# Antibody substitutions against a DUF5333 protein

A glutamate near the end of the target chain sits amid three tyrosines and an asparagine of the starting antibody's light chain. It marks a mostly helical site on a DUF5333 domain-containing protein from Roseobacteraceae. All structures and binding effects described here are computed, and none is measured.

Target: MPEFLHRFSMRKTLWALVLPALWNAVWIPAAQGAPQSDPPVDPRADNPLARDFAYCAGRLSAEAAHREDRELMALKREMQDLLAAVIAPEAAPSYEELRIAGHVSQTELLALSRFSFDTEEAHRAEALAESNIRQCREMLLGG

Starting antibody Fv: VH: QVQLVQSGAEVKKPGSSVKVSCKASGGNFAVYFIHWVRQAPGQGLEWIGRIRAFNGKTNYNQKFKGRATITADKSTSTAYMELSSLRSEDTAVYYCARFPHSLFEPDDYWGQGTLVTVSS VL: QIQLTQSPSSLSASVGDRVTITCSASSSVSYLYWYQQKPGKAPKAWIYYTSSLASGVPSRFSGSGSGTDYTLTISSLQPEDFATYYCQQNYGSHVTFGGGTKVEIK

This is the structural model for those sequences.
């Protein structure tokens, strides 16, 4: 079963049917850049700073898992600590939804970058995935 | 509204120290980096260092390492920059600042500046 | 530590001119920032994340670049654009500013 598991994790043509749907999922927060439409704001999760920390914790989690990168996992944990520092405990479930959205969004970009038959789309997805991580690192380490 | 208010101008002798304060209002003080930047008369901007009060994380421009000490007090939302062994070339306006944080928190905030004059 | 070299150090141009300011980094950076400073005032962020305009910045300003080479462009210079512009990088744990570009309007 090692070859079987390796084959399902590989970027095979079998995933081609999913890539068009992922590409049509226009809900990619970082792809829109500043002043564009953000995801719908949940009133229980309306703190812009906390939204940044939550989205980035998700994006870093997906990238760290994808690359098996301990440094990115450490940055994700720091982002979660900062999130906890700025929210009320009762808001935590709403921000967990944003973290999951960030994780799913980044995972979808990583899948598109690997499995799209359209090389232009794959390159755009790779660039956006990298840009998302750069923004999260800059927010945490720079800024 | 976020605001950074600095301590007043100072006149110092060579070899002494100065400590400039920067009080923040209207924000989540502890989770943002507070930067210290100076500008000598007619010159460009020079970064001194920064602090994030949440965990006390600091970073310094190597030029100032050993002379600059940046601290913060979470309970008063105040950052401090102390510069020791002052020389005439340390004469400058000293700013504290919060730089753009993210796409959703893009605004920067600067203190009004503190003129430090070092003269013999 | 990363050095930022701005060019030109100063310029004069007429209202309506297209103005381009360059900033070159000694090694690759993630993002470049631009600040505007008017005499007697603190600097103000103008462009962040290489190409995003800060709040209240007119659309005649734009930023671009990647790696080591970055630009700030004013598509049609206005009298209120008289200022000194600084580039800045925050890569890693250290911040550097460029030497500045003074823009004078004739």
């Amino acid at each position: 079963m090692p070859e079987f598991l390796h084959r399902f994790s590989m970027r095979k043509t079998l995933w081609a049917l999913v890539l068009p749907a992922l590409w049509n999922a226009v809900w990619i927060p970082a792809a829109q850049g500043a002043p564009q439409s953000d995801p719908p704001v949940d009133p229980r999760a309306d703190n812009p700073l906390a939204r940044d920390f939550a989205y980035c914790a998700g994006r870093l989690s997906a990238e760290a898992a994808h690359r098996e990168d301990r440094e990115l996992m450490a940055l994700k944990r720091e982002m979660q600590d900062l999130l906890a520092a700025v929210i009320a405990p009762e808001a935590a479930p709403s921000y967990e939804e944003l973290r999951i959205a960030g994780h799913v969004s980044q995972t979808e970009l990583l899948a598109l970058s690997r499995f799209s038959f359209d090389t232009e789309e794959a390159h755009r997805a790779e660039a956006l995935a990298e840009s998302n991580i750069r923004q999260c690192r800059e927010m945490l380490l720079g800024g | 509204q976020v605001q950074l208010v600095q301590s007043g101008a100072e006149v110092k002798k060579p070899g002494s120290s100065v400590k400039v304060s920067c009080k923040a209002s209207g924000g989540n003080f502890a989770v943002y980096f507070i930067h210290w930047v100076r500008q000598a008369p007619g010159q460009g901007l020079e970064w001194i260092g920064r602090i994030r009060a949440f965990n006390g994380k600091t970073n310094y421009n190597q030029k100032f390492k050993g002379r600059a000490t940046i601290t913060a007090d979470k309970s008063t939302s105040t950052a401090y920059m102390e510069l020791s062994s002052l020389r005439s070339e340390d004469t400058a306006v000293y700013y504290c600042a919060r730089f753009p944080h993210s796409l959703f928190e893009p605004d920067d905030y600067w203190g009004q500046g503190t003129l430090v004059t070092v003269s013999s | 530590q990363i050095q930022l070299t701005q060019s030109p150090s100063s310029l004069s141009a007429s209202v309506g001119d297209r103005v381009t300011i360059t900033c070159s980094a000694s090694s690759s950076v993630s993002y470049l920032y631009w600040y505007q400073q008017k005499p007697g005032k603190a600097p103000k962020a103008w462009i962040y994340y290489t190409s995003s305009l800060a709040s209240g910045v007119p659309s005649r300003f734009s930023g671009s670049g990647s790696g080591t080479d970055y630009t700030l462009t004013i598509s049609s210079l206005q009298p209120e654009d008289f200022a000194t512009y600084y580039c800045q990088q925050n890569y890693g744990s250290h911040v550097t500013f460029g030497g500045g570009t003074k823009v004078e309007i004739k």

Heavy- and light-chain residues carry the prefixes H: and L:, and target residues have none. Numbering runs sequentially along each chain. Each mutant is built on and compared with the baseline, the best design so far.

## CDR-H3 and the surface around D52

Mutant 1 combines H:S102E, H:F104Y and L:Y33W. H:S102 hydrogen-bonds to D52 and touches M139, H:F104 rests against D52, and L:Y33 hydrogen-bonds to E138. Is binding tighter or looser afterward?

Prediction: Much looser, and the starting design remains the baseline. No reliable pose emerges. A glutamate beside D52 could repel it, and tryptophan lacks the hydroxyl offered to E138, but neither explanation is tested alone.

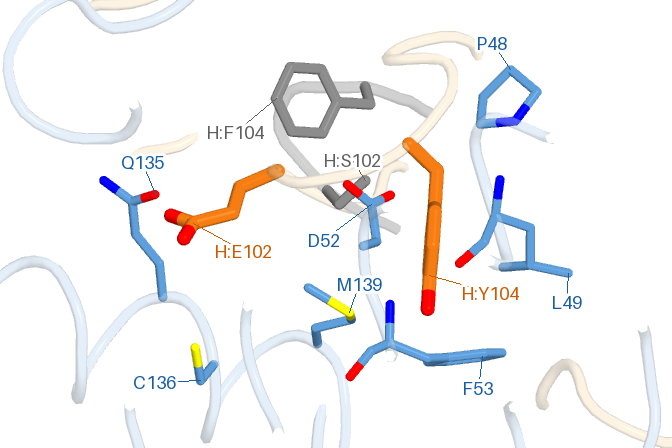
H:F104Y and H:S102E are overlaid on the earlier pose near D52, Q135 and M139, with old side chains gray, new ones orange and target residues blue. Each close-up shows one of several predicted models, with close polar atoms joined by dashes; only those that persist from model to model count as bonds in the text.

Mutant 2 carries H:S102I, H:E105M and L:G92T. H:S102 bonds to D52, H:E105 lies against L49, and L:G92 grazes L141. Is the effect on affinity enhancing, neutral or detrimental?

Prediction: Strongly detrimental, so the baseline stands. Again the antibody cannot be placed with confidence. Both mutants so far remove H:S102, which hints that its small hydroxyl side chain suits D52.

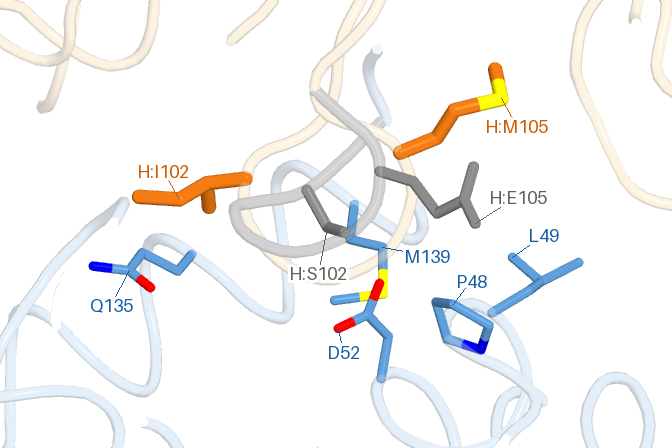
H:S102I and H:E105M are overlaid on the earlier pose near L49, D52 and M139.

Mutant 3 makes only H:F104S, replacing the ring that rests against D52. Plainly, does this help or harm binding?

Prediction: It helps greatly, and this mutant becomes the baseline. H:S104 forms a hydrogen bond to D52. The carboxylate probably prefers a hydroxyl donor to a nonpolar ring that screens it from water.

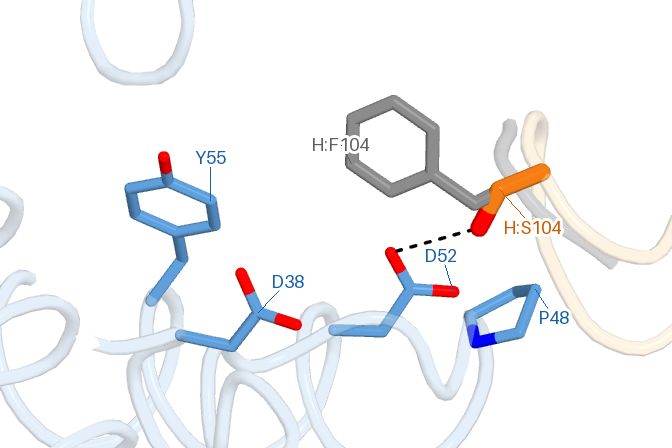
H:F104S is shown with D38, P48, D52 and Y55.

## Heavy-chain loops and the target's tail

Mutant 4 pairs H:V31T with H:F54G. H:V31 nestles against F53, L82 and V86, while H:F54 covers D81, L82 and A85. Is binding impaired?

Prediction: Yes, impaired, and neither substitution is kept. H:T31 bonds to N47 and contacts L49, F53 and V86, but H:G54 scarcely reaches A85 and V86. Lost hydrophobic cover may outweigh the new bond, though the two effects cannot be separated.

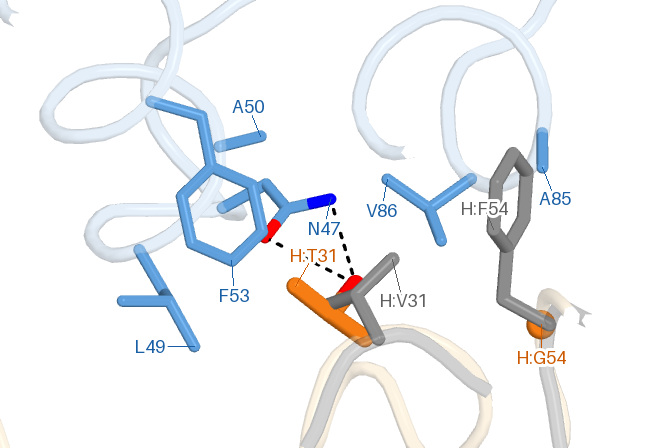
H:V31T and H:F54G appear near N47, F53, A85 and V86, with the old binder overlaid on the new pose.

Mutant 5 makes H:P100T at a CDR-H3 proline that only brushes G143. Does it hold the target more tightly?

Prediction: Seemingly not; its grip loosens, and proline stays. Threonine also just brushes G143, and H:F33 gains contact with L141, so the contacts do not explain the loss. Proline may help hold the loop in shape.

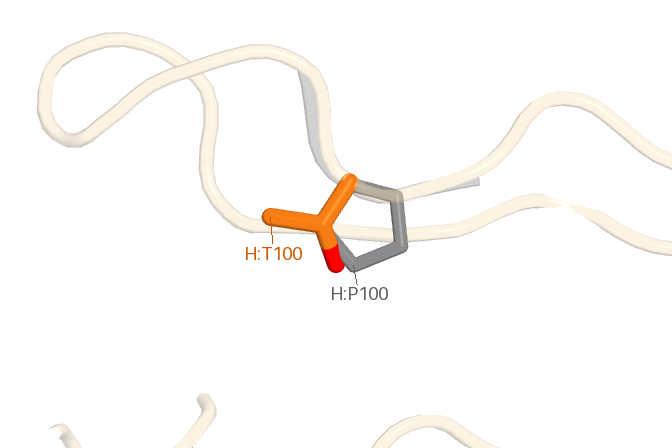
H:P100T is shown with no target residue near enough to draw.

Mutant 6 introduces L:S30D and L:N90D. In the baseline, L:S30 in CDR-L1 lies against R134, and L:N90 in CDR-L3 against G142. Tighter or looser?

Prediction: Much looser, and both are dropped. There is no dependable pose to inspect. Aspartate might suit R134, but at L:90 it would put negative charge near E138, a plausible source of repulsion.

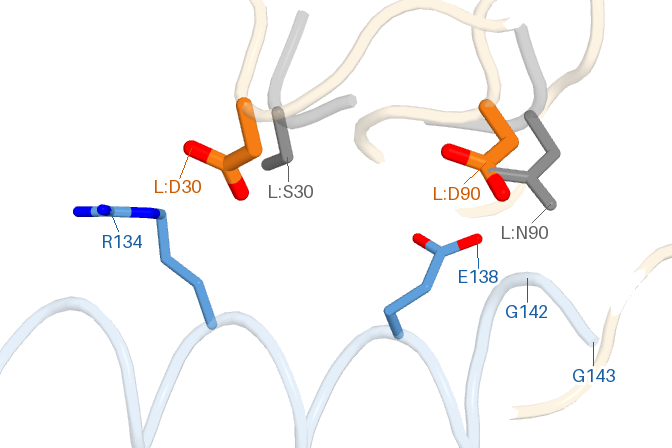
L:N90D and L:S30D are shown with R134, E138, G142 and G143.

## The hydrophobic face around L49 and L82

Mutant 7 combines H:N28Y, H:R50M and H:F54L. H:N28 in CDR-H1 touches L49 and V86. In CDR-H2, H:R50 bonds to the L141 backbone and H:F54 covers D81, L82 and A85. Is the effect enhancing, neutral or detrimental?

Prediction: Enhancing, and all three enter the baseline. H:Y28 keeps both contacts and adds a hydrogen bond to N47, H:M50 lies against L141, and H:L54 still covers L82 and A85. L:S93 now bonds to the L141 backbone, while H:R52 loses its bond to L140. Better nonpolar packing could explain the gain, but no single substitution can claim it.

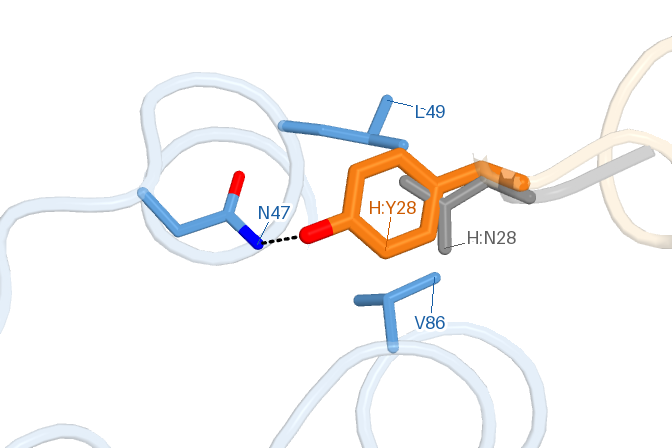
H:N28Y is shown with N47, L49 and V86.

Mutant 8 pairs H:H101L with L:Y49Q. H:H101 sits among L49, F53 and M139, and L:Y49 in CDR-L2 leans on Q135 and E138. Does the pair help or harm binding?

Prediction: It helps, and both join the baseline. H:L101 meets the same three nonpolar residues, which probably suit leucine better than polar histidine. L:Q49 and L:Y31 both hydrogen-bond to Q135. H:R52 gains bonds to the M139 and L140 backbone, although it and H:K57 lose salt bridges to E78. Either substitution could be responsible.

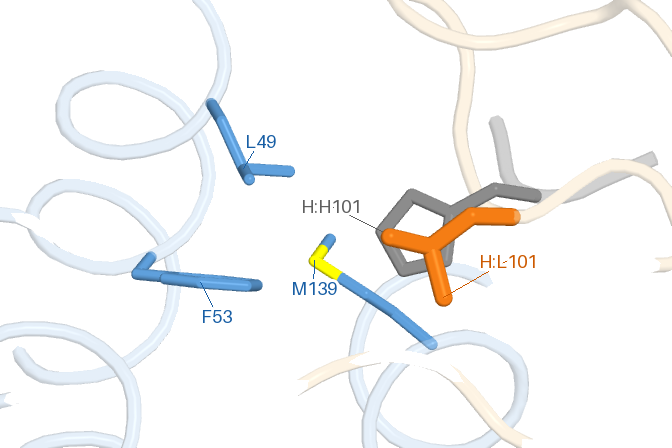
H:H101L appears among L49, F53 and M139, with the old binder overlaid on the new pose.

## The rim and CDR-H2

Mutant 9 makes L:Y48D at a framework position with no steady target contact. Is binding impaired?

Prediction: No, it is preserved, and the baseline is unchanged. Aspartate makes no lasting contact either, which likely explains the indifference.

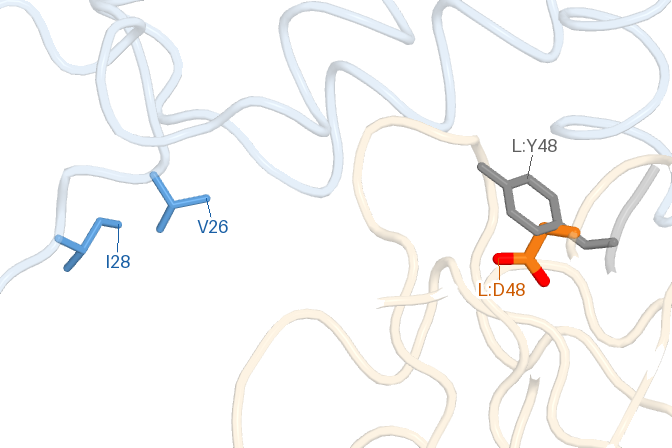
L:Y48D is shown with target residues V26 and I28.

Mutant 10 carries H:E105D and L:S52R. H:E105 now only grazes L49, and L:S52 has no persistent partner on the target. Does this mutant hold on more tightly?

Prediction: Seemingly not; its grip stays similar, and neither is adopted. H:D105 keeps the charge and the faint L49 contact, while L:R52 finds no steady partner. Both positions appear peripheral.

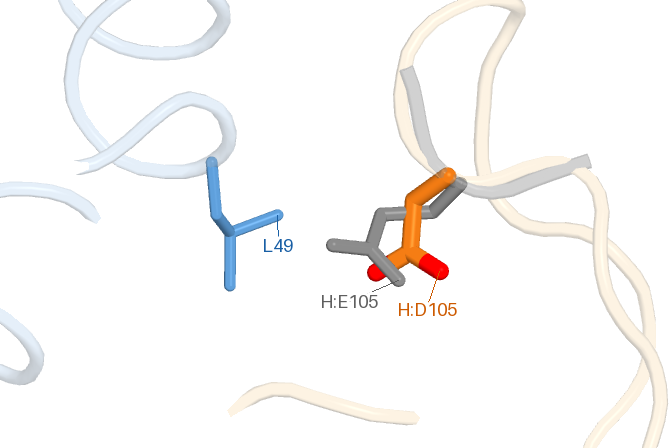
H:E105D is shown beside L49.

Mutant 11 combines H:R52K, H:L103Y and L:Y48N. H:R52 rests on L82 and bonds to the M139 and L140 backbone, H:L103 skims Q135, and L:Y48 has no stable contact. Tighter or looser?

Prediction: Looser, so the baseline stands. The pose shifts: H:K52 forms a salt bridge with E78 in place of the backbone bonds, H:Y103 skims D52, and L:N48 remains unengaged. H:Y32 also loses L49, and L:N90 loses its bond to G142. Lysine may be unable to span two backbone carbonyls as arginine can, though the other substitutions could contribute.

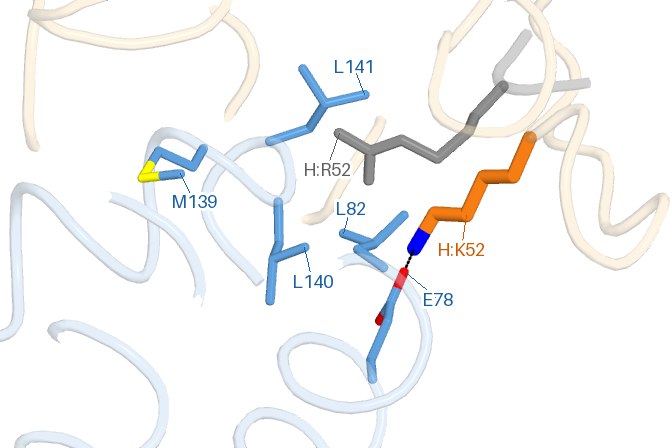
H:R52K is shown with E78, L82, M139, L140 and L141.

## The light chain along R134 to G143, and nearby heavy loops

Mutant 12 makes L:S30N, where serine lies against R134. Is the effect enhancing, neutral or detrimental?

Prediction: Neutral, and serine stays. Asparagine makes the same contact, so either small polar residue seems adequate.

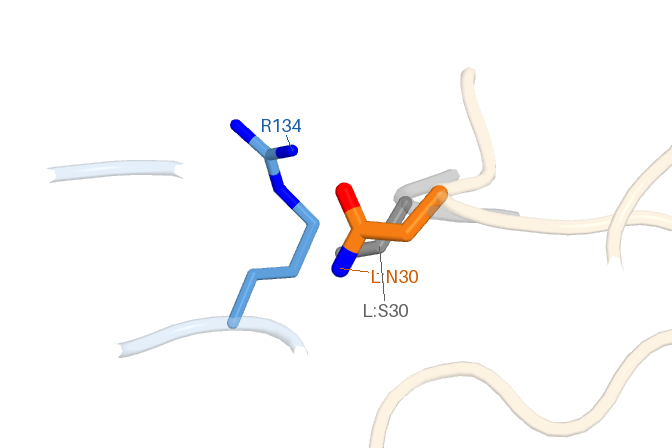
L:S30N is shown beside R134.

Mutant 13 pairs L:S52N with L:N90R. L:S52 has no steady contact, whereas L:N90 now bonds to E138 and the G142 backbone and lies against G142 and G143. Does the pair help or harm?

Prediction: Neither, really, and the baseline holds. L:N52 stays unengaged, and L:R90 only brushes E138, G142 and G143. The contacts do not explain why losing two bonds costs so little. Positive charge near E138 might compensate, which would fit the poor result with aspartate in mutant 6.

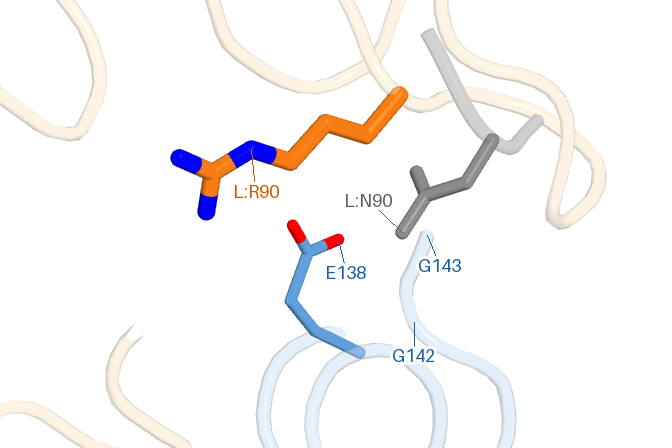
L:N90R is shown with E138, G142 and G143.

Mutant 14 restores two starting residues through H:Y28N and L:Q49Y, and adds H:P106N. H:Y28 covers L49 and V86, L:Q49 bonds to Q135, and H:P106 has no lasting contact. Is binding impaired?

Prediction: No, it is preserved, though nothing is carried forward. H:N28 retains V86, L:Y49 grazes E138, H:N106 stays unengaged, and both light-chain bonds to Q135 disappear. The predicted gains of mutants 7 and 8 may therefore owe more to their other substitutions, unless H:P106N masks a loss.

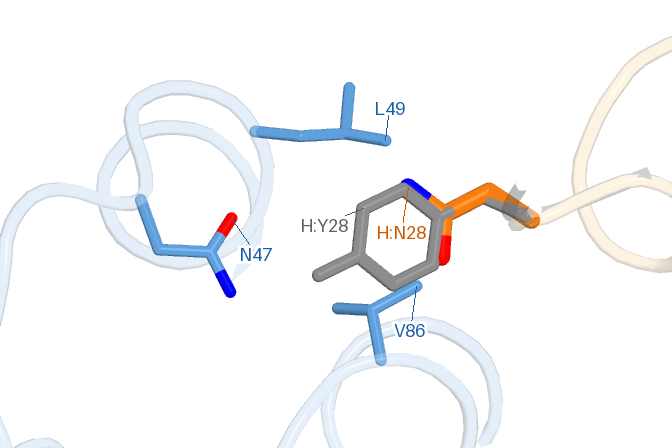
H:Y28N is shown with N47, L49 and V86.

Mutant 15 carries H:K57R, H:L101N and L:S93N. H:K57 skims L141, H:L101 sits among L49, F53 and M139, and L:S93 bonds to the L141 backbone. Does it hold on more tightly?

Prediction: Seemingly not; its grip loosens, and the baseline stays. H:R57 gains a salt bridge to E78, and both it and L:N93 lie against L141. However, H:N101 leaves L49 and F53 and hardly reaches E138 or M139. Giving up that hydrophobic patch is the likeliest cost, although it is not isolated.

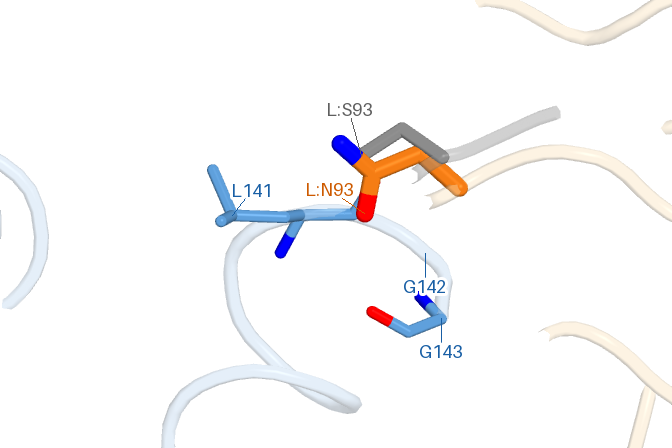
L:S93N is shown with L141, G142 and G143.

Mutant 16 makes L:S93A, removing the hydroxyl that bonds to the L141 backbone. Tighter or looser?

Prediction: Neither, really, and serine is retained. Alanine only grazes L141, G142 and G143. The bond appears dispensable, which strengthens the suspicion of H:L101N in mutant 15.

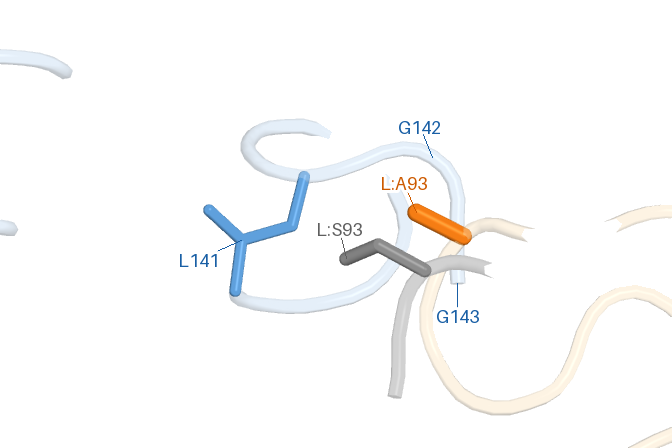
L:S93A is shown with L141, G142 and G143.

## The whole interface

The best design is mutant 8, predicted to bind far better than the start, with a confidently modelled interface. It carries H:N28Y, H:R50M, H:F54L, H:H101L, H:F104S and L:Y49Q.

Final Fv: VH: QVQLVQSGAEVKKPGSSVKVSCKASGGYFAVYFIHWVRQAPGQGLEWIGMIRALNGKTNYNQKFKGRATITADKSTSTAYMELSSLRSEDTAVYYCARFPLSLSEPDDYWGQGTLVTVSS VL: QIQLTQSPSSLSASVGDRVTITCSASSSVSYLYWYQQKPGKAPKAWIYQTSSLASGVPSRFSGSGSGTDYTLTISSLQPEDFATYYCQQNYGSHVTFGGGTKVEIK

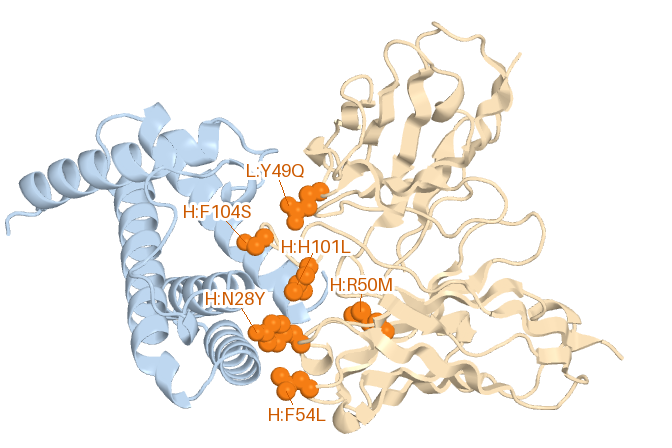
The final complex shows the target in pale blue and the binder in pale orange, with side chains that differ from the start as orange spheres.

The predictions favor small hydroxyl side chains facing D52. H:S104 is the only improvement isolated by a single substitution, and both mutants lacking H:S102 fare badly. Proline is preferred over threonine at H:100. With less certainty, because substitutions come in groups, the predictions favor leucine at H:101 against L49, F53 and M139, a substantial nonpolar residue at H:54 over L82 and A85, and arginine at H:52 for the target backbone. L:Y31, L:Y33 and L:N90 surround E138 in the final model, although L:90 tolerates arginine.

The same predictions argue against acidic residues near D52 or E138, bulk at H:102, phenylalanine at H:104, asparagine at H:101 and glycine at H:54. Changes such as L:S30N, L:Y48D and L:S93A are expected to make little difference.